Student: A histidine, the kind of residue that relays phosphate in HPt domains, sits in this site. The target is an HPt domain-containing protein from Nostocaceae: MDEISKAEVLSNVLDAIALNELKDTICNNIVEEFIQIIDTYLEDTPQRLRSLSNAIIHGNAKTLQLEAHSLKSSSAIVGAKKLSLLCKQLEKLGRDGNINDAVLLVSQAMAEYVQVEAALQWECKVQHS

The starting minibinder has 66 residues: MTPEEFERIYRYFREHGYRERLLRLIRRAGLRDLEDVRFWVKVHRKLVKRKFGVDVTEEEILRLFQ

The two are predicted to dock like this:
Amino acid sequence: MDEISKAEVLSNVLDAIALNELKDTICNNIVEEFIQIIDTYLEDTPQRLRSLSNAIIHGNAKTLQLEAHSLKSSSAIVGAKKLSLLCKQLEKLGRDGNINDAVLLVSQAMAEYVQVEAALQWECKVQHS
Amino acid sequence: MTPEEFERIYRYFREHGYRERLLRLIRRAGLRDLEDVRFWVKVHRKLVKRKFGVDVTEEEILRLFQ
């Protein structure tokens, strides 16, 4: 994948409006704060995805609801719109006690995170240059 | 964390408007409860470590915003 195609694919993963608001308004154009938010999200999210899977395995709808709620919110902050939407659906399923329908959505969330991680790592790389 | 470290970090947070920026984030991202605030707390724990070399707990960060 050449650089133009990679940038084009990654731009579809992240909500550019939300990301620019994070950089400009929330972080007040302080690059270190933007990088710290992204780094914290990238460190935190694999653990939350594992917790979602474990909640399904153990039939714990309350944990599914709470972890999905938290990941929905942090994903929205960093512009990961599709992942945030998947987590909103997982939160509803957890609230409804519907563990069985959550299995596919957690798998989809894990796949989406791979794309989100790459896109956010790219964003941090360009800020360092 | 020592009292001198707390005062230095507290002054930095106040001078840079961190409470107002948190309130803006709450409004725009829909952060409406304590579970949502914990991500922001974790971010600030790491920021304090980077800028001041101080390891702070969640309780200490919450005190810095009070």

How do they meet?

Tutor: The binder's second and third helices lie against a mostly helical surface that includes target His69. All structures and binding outcomes here come from computation rather than experiment.

Student: What does Arg24Lys + Arg50Gln do to the binder?

Tutor: Binder Arg24 grazes target Thr25, and Arg50 forms a salt bridge with target Glu32. This candidate is a better predicted binder and becomes the baseline. Lys24 rests against target Thr25, and binder Glu35 gains a hydrogen bond to target Ser70, perhaps offsetting the lost bridge.

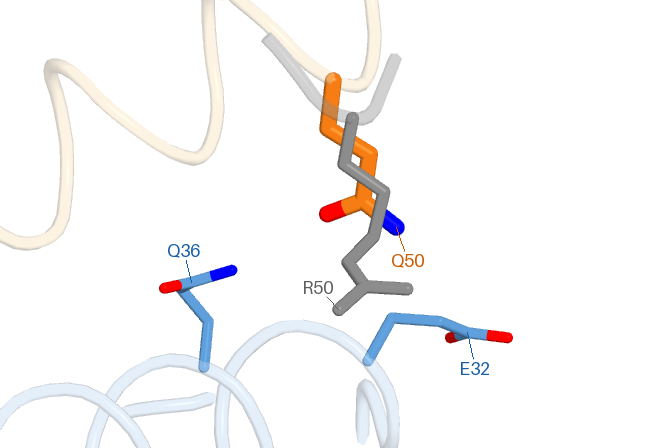
Arg50Gln near target Glu32 and Gln36, with the old side chain gray, the new orange and target residues blue. Throughout, dashed lines are the polar contacts of just the one model drawn; the text goes by what most predictions agree on, which may be fewer bonds.

Student: And Tyr18Leu + Phe65Leu?

Tutor: Binder Tyr18, on helix 2, hydrogen-bonds to target Glu33; Phe65, on helix 4, makes no lasting target contact. The candidate ranks lower. No reliable pose emerges, possibly through loss of that bond or of internal packing.

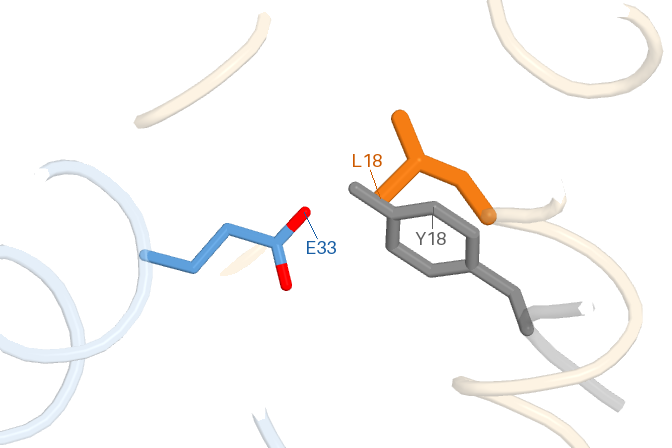
Tyr18Leu beside target Glu33.

Student: What about Tyr18Phe + Arg21Glu + Asp36Ser?

Tutor: Binder Tyr18 and Arg21 both engage target Glu33, and Arg21 also bonds to the backbone of target Ile26 and Cys27. Asp36, on helix 3, hydrogen-bonds to target His69 and Ser73. Predicted binding is far weaker. The model cannot place the binder confidently; a glutamate facing target Glu33 could be repelled.

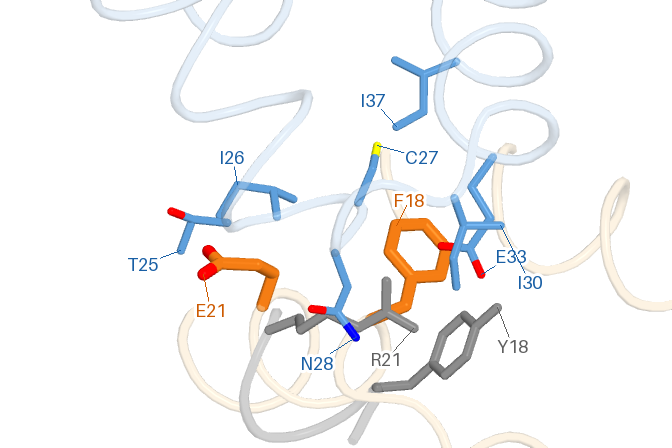
Arg21Glu + Tyr18Phe, overlaid on the baseline pose, near target Ile26 and Glu33.

Student: How does Tyr18Phe + Leu31Arg fare?

Tutor: Tyr18 bonds to target Glu33, while the binder's loop residue Leu31 touches target Ser73. This is a poorer predicted binder. Phe18 keeps its packing but lacks the bonding hydroxyl, and Arg31 approaches the likewise positive target Lys72. Either could hurt.

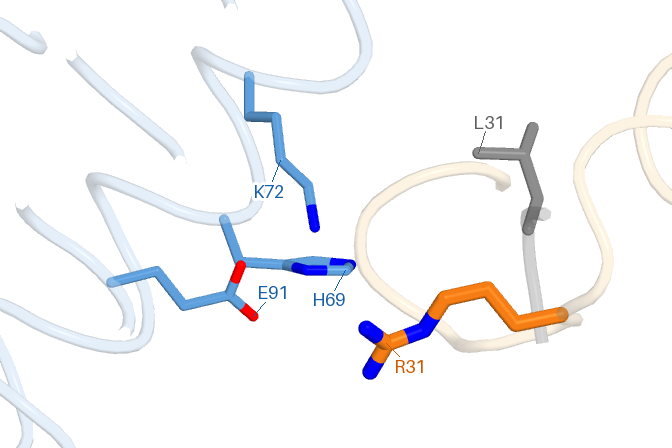
Leu31Arg near target His69 and Lys72, with the old binder overlaid on the new pose.

Student: And Asp36Met + Lys42Leu?

Tutor: Asp36 bonds to target His69 and Ser73; binder Lys42 pairs with target Asp44. Binding is less likely, by the model. Both hydrophobic replacements still touch the target but cannot make those polar links. Binder Asp33 takes over the hydrogen bonds, apparently without compensating fully.

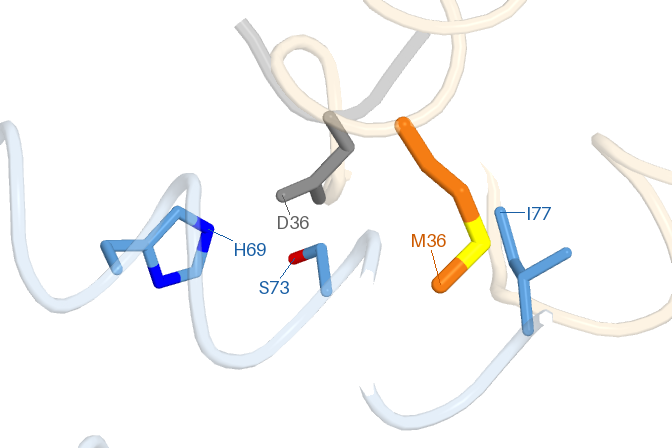
Asp36Met beside target His69, Ser73 and Ile77.

Student: What happens with Val43Leu + Lys46Asp?

Tutor: On binder helix 3, Val43 nestles against target Gln36, Ile37 and Thr40, and Lys46 pairs with target Glu43. Predicted binding weakens. Asp46 puts a negative charge beside that glutamate, a plausible penalty, and binder Asp36 loses its hydrogen bonds.

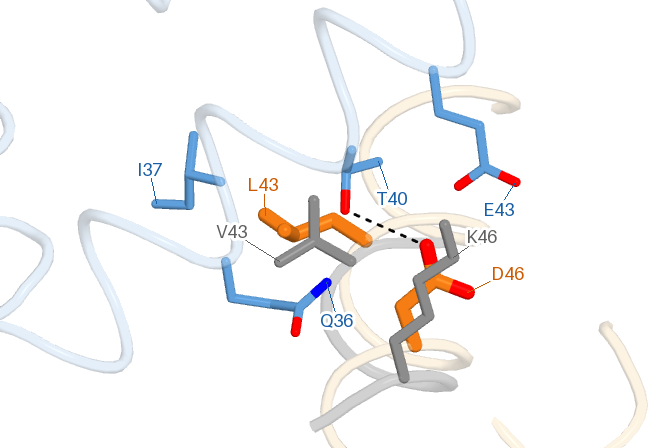
Lys46Asp + Val43Leu near target Ile37, Thr40 and Glu43.

Student: And Asp33Arg + Glu35Trp?

Tutor: Binder Asp33 brushes target His69; Glu35 lies against it and bonds to target Ser70. The pair ranks lower. Neither replacement holds a contact, and binder Asp36 loses its bond to target Ser73, suggesting this edge loosens.

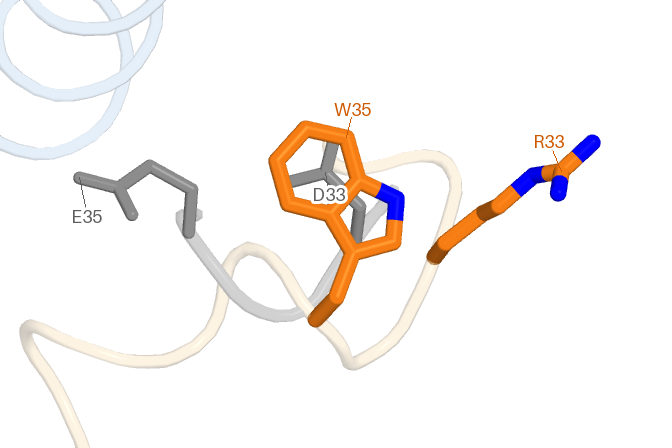
Glu35Trp + Asp33Arg, with the old binder overlaid on the new pose.

Student: What about Tyr18Glu + Arg21Asn?

Tutor: Both original residues hold target Glu33, with Arg21 also reaching the target backbone. The candidate is a much poorer predicted binder. It has no dependable pose, perhaps because Glu33 loses these partners and faces another acid.

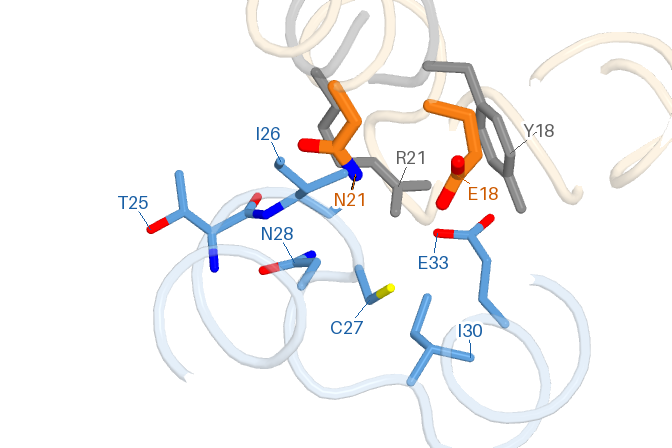
Arg21Asn + Tyr18Glu near target Ile26, Cys27 and Glu33.

Student: How does Trp40Tyr + Gln50Arg fare?

Tutor: On binder helix 3, Trp40 touches target Ile26 and Ile37, while Gln50 skims target Gln36. Predicted binding is much stronger, and both mutations join the baseline. The smaller Tyr40 retains contact with target Ile26, and Arg50 restores the bridge to target Glu32. Charge pairing probably helps, though neither mutation is tested alone.

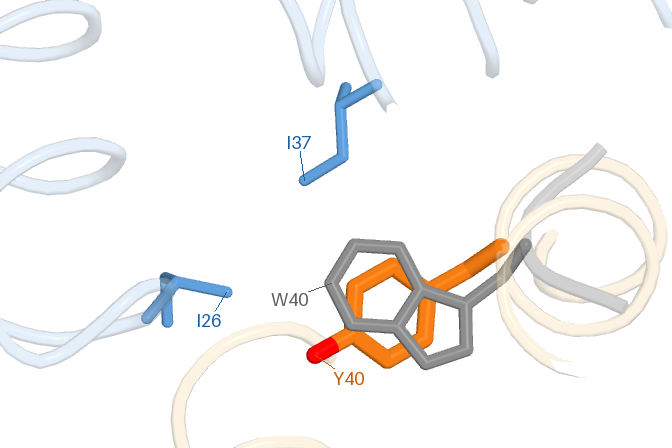
Trp40Tyr beside target Ile26 and Ile37.

Student: And Arg8Ala + Lys46Arg + Lys51Arg?

Tutor: Binder Arg8, on helix 1, has no regular target partner; Lys46 and Lys51 pair with target Glu43 and Glu32, respectively. This ranks far lower. Arg46 keeps its bridge, but Arg51 makes no stable contact in this combination, which may explain part of the drop.

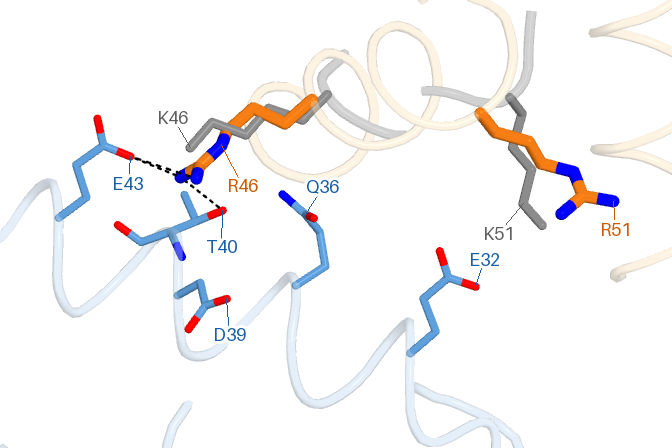
Lys46Arg + Lys51Arg near target Glu32, Thr40 and Glu43.

Student: What does Arg21Thr + Asp36Thr do?

Tutor: Arg21 bridges to target Glu33, and Asp36 bonds to target His69 and Ser73. The model finds binding less likely. Thr21 keeps a backbone bond to target Ile26 but has no charge, and Thr36 only touches target Ile77. The missing polar links are probably responsible.

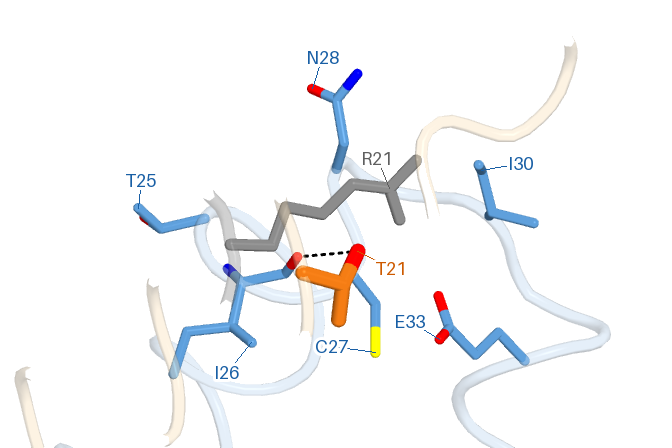
Arg21Thr near target Ile26 and Glu33.

Student: And Phe39Met + Val43Ile + Lys46Asn?

Tutor: Binder Phe39 sits among target Ile37, Thr40, Tyr41, Ser74 and Ile77, with Val43 packed alongside and Lys46 bridging to target Glu43. Predicted binding is much weaker. No trustworthy pose remains; losing the ring's hydrophobic fit and the charge pair could both matter.

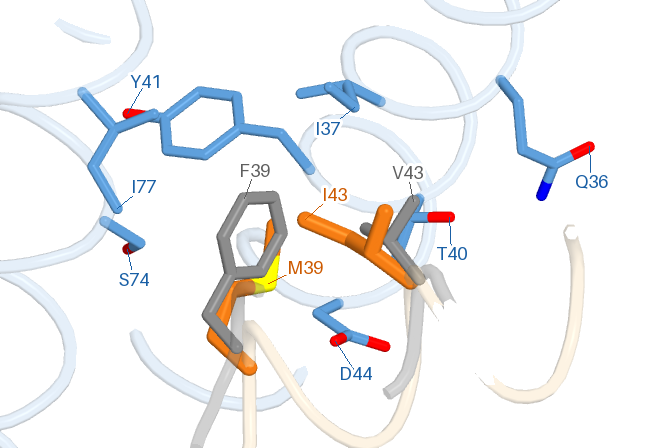
Phe39Met + Val43Ile among target Ile37, Tyr41 and Ile77.

Student: What about Arg28Tyr + Asp36Lys + Lys51Asn?

Tutor: Binder Arg28 and Lys51 pair with target Glu21 and Glu32, and Asp36 holds target His69 and Ser73. The result is a poorer predicted binder. Tyr28 disengages, Lys36 merely packs, and Asn51 hydrogen-bonds to target Glu32. Giving up the salt bridges may contribute.

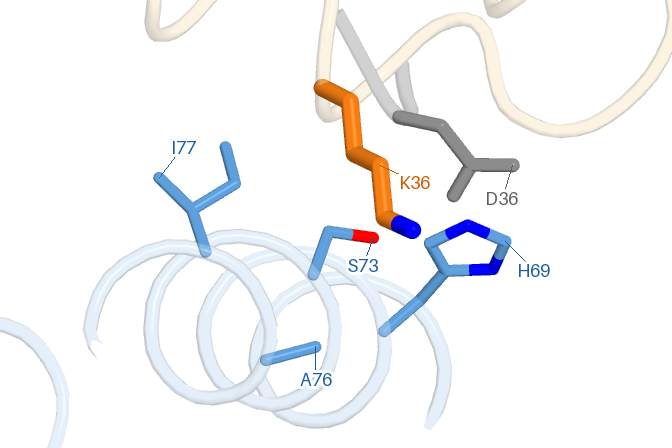
Asp36Lys near target His69, Ser73 and Ile77.

Student: And Arg28Lys + Arg50Glu?

Tutor: These arginines bridge to target Glu21 and Glu32, respectively. By the model, this candidate is far less likely to bind. Lys28 preserves its bridge while Glu50 cannot, making the charge reversal the likelier cause.

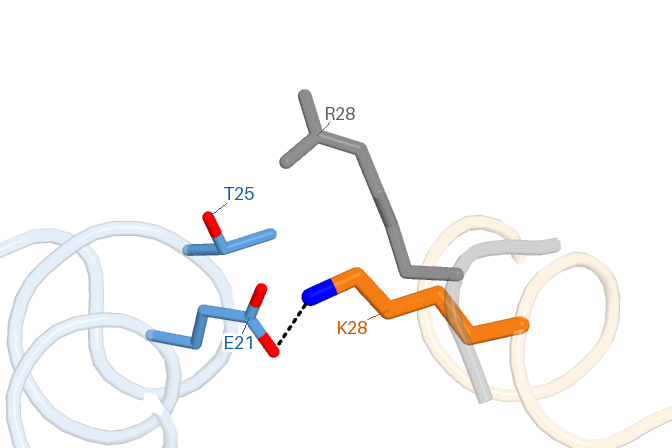
Arg28Lys near target Glu21 and Thr25, with the old binder overlaid on the new pose.

Student: What happens with Ile26Gln + Lys51Arg + Glu60Asp?

Tutor: The binder's Ile26 and Glu60 have no persistent target contacts; Lys51 pairs with target Glu32. The candidate ranks far higher and becomes the baseline. Arg51 now bridges to target Glu32 and Glu33, and binder Arg28 gains bonds to the backbone of target Ala18 and Ile77. Lys51Arg made no such bridges earlier, so its companions probably matter, though Gln26 and Asp60 have no contacts that explain how.

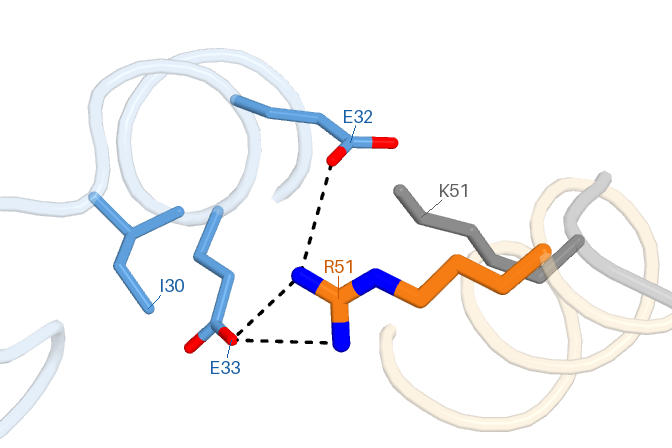
Lys51Arg near target Ile30, Glu32 and Glu33.

Student: And Arg21Tyr + Phe39Leu + Arg51Lys?

Tutor: Both arginines engage target Glu33, Arg51 also holds target Glu32, and Phe39 spans target Ile37 and Ile77. Predicted binding falls steeply. Those bridges disappear, and Leu39 no longer reaches target Ile37; the losses may add up.

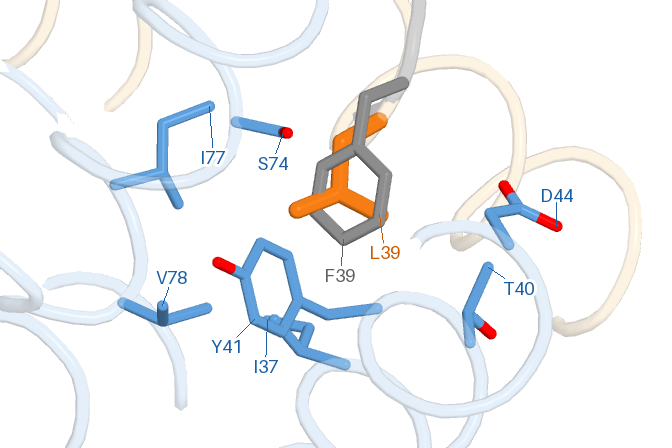
Phe39Leu among target Ile37, Tyr41 and Ile77.

Student: How does Arg21Asn + Lys42Pro fare?

Tutor: Arg21 and Lys42 pair with target Glu33 and Asp44, respectively. This ranks much lower. The model settles on no convincing pose. Both charges are gone, and proline may distort binder helix 3.

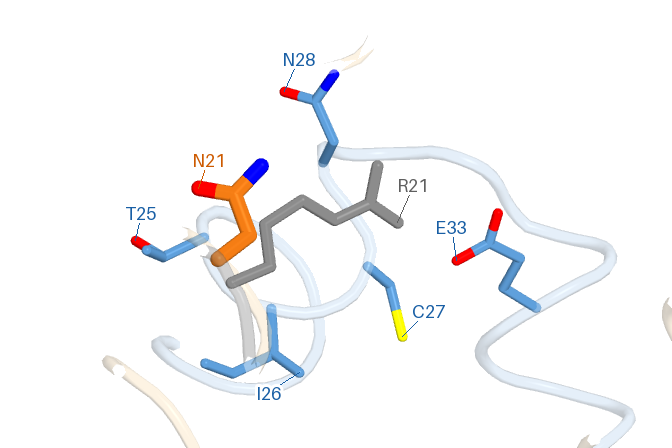
Arg21Asn, overlaid on the baseline pose, near target Ile26 and Glu33.

Student: Which design ranks highest overall?

Tutor: The one carrying Arg24Lys + Ile26Gln + Trp40Tyr + Lys51Arg + Glu60Asp, a far better predicted binder than the start, with a confidently modelled interface: MTPEEFERIYRYFREHGYRERLLKLQRRAGLRDLEDVRFYVKVHRKLVKRRFGVDVTEEDILRLFQ

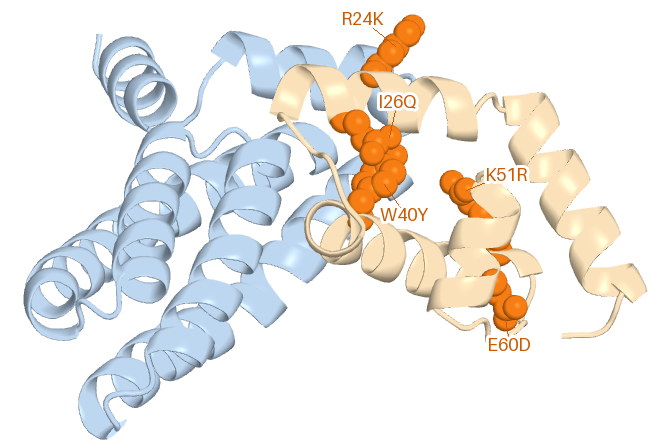
The final complex, with the target pale blue, the binder pale orange and side chains changed from the start as orange spheres.

Student: So what does this target want from a binder?

Tutor: The predictions favor a hydrophobic center ringed by positive charges. Binder Phe39 supplies an aromatic ring, with Leu25, Tyr40 and Val43 helping cover target Ile26, Ile37 and Ile77. Binder Arg21, Arg50 and Arg51 meet the acidic patch of target Glu32 and Glu33, joined by the hydroxyl of binder Tyr18. Binder Arg28, Lys42 and Lys46 pair with target Glu21, Asp44 and Glu43, respectively. Near target His69 and Ser73, the preference is instead for a short hydrogen-bonding acid, binder Asp36.

Mutations always came in groups, so individual preferences are inferences. Still, the predictions argue against placing like charges together, removing salt bridges, replacing the central ring or putting proline in an interface helix.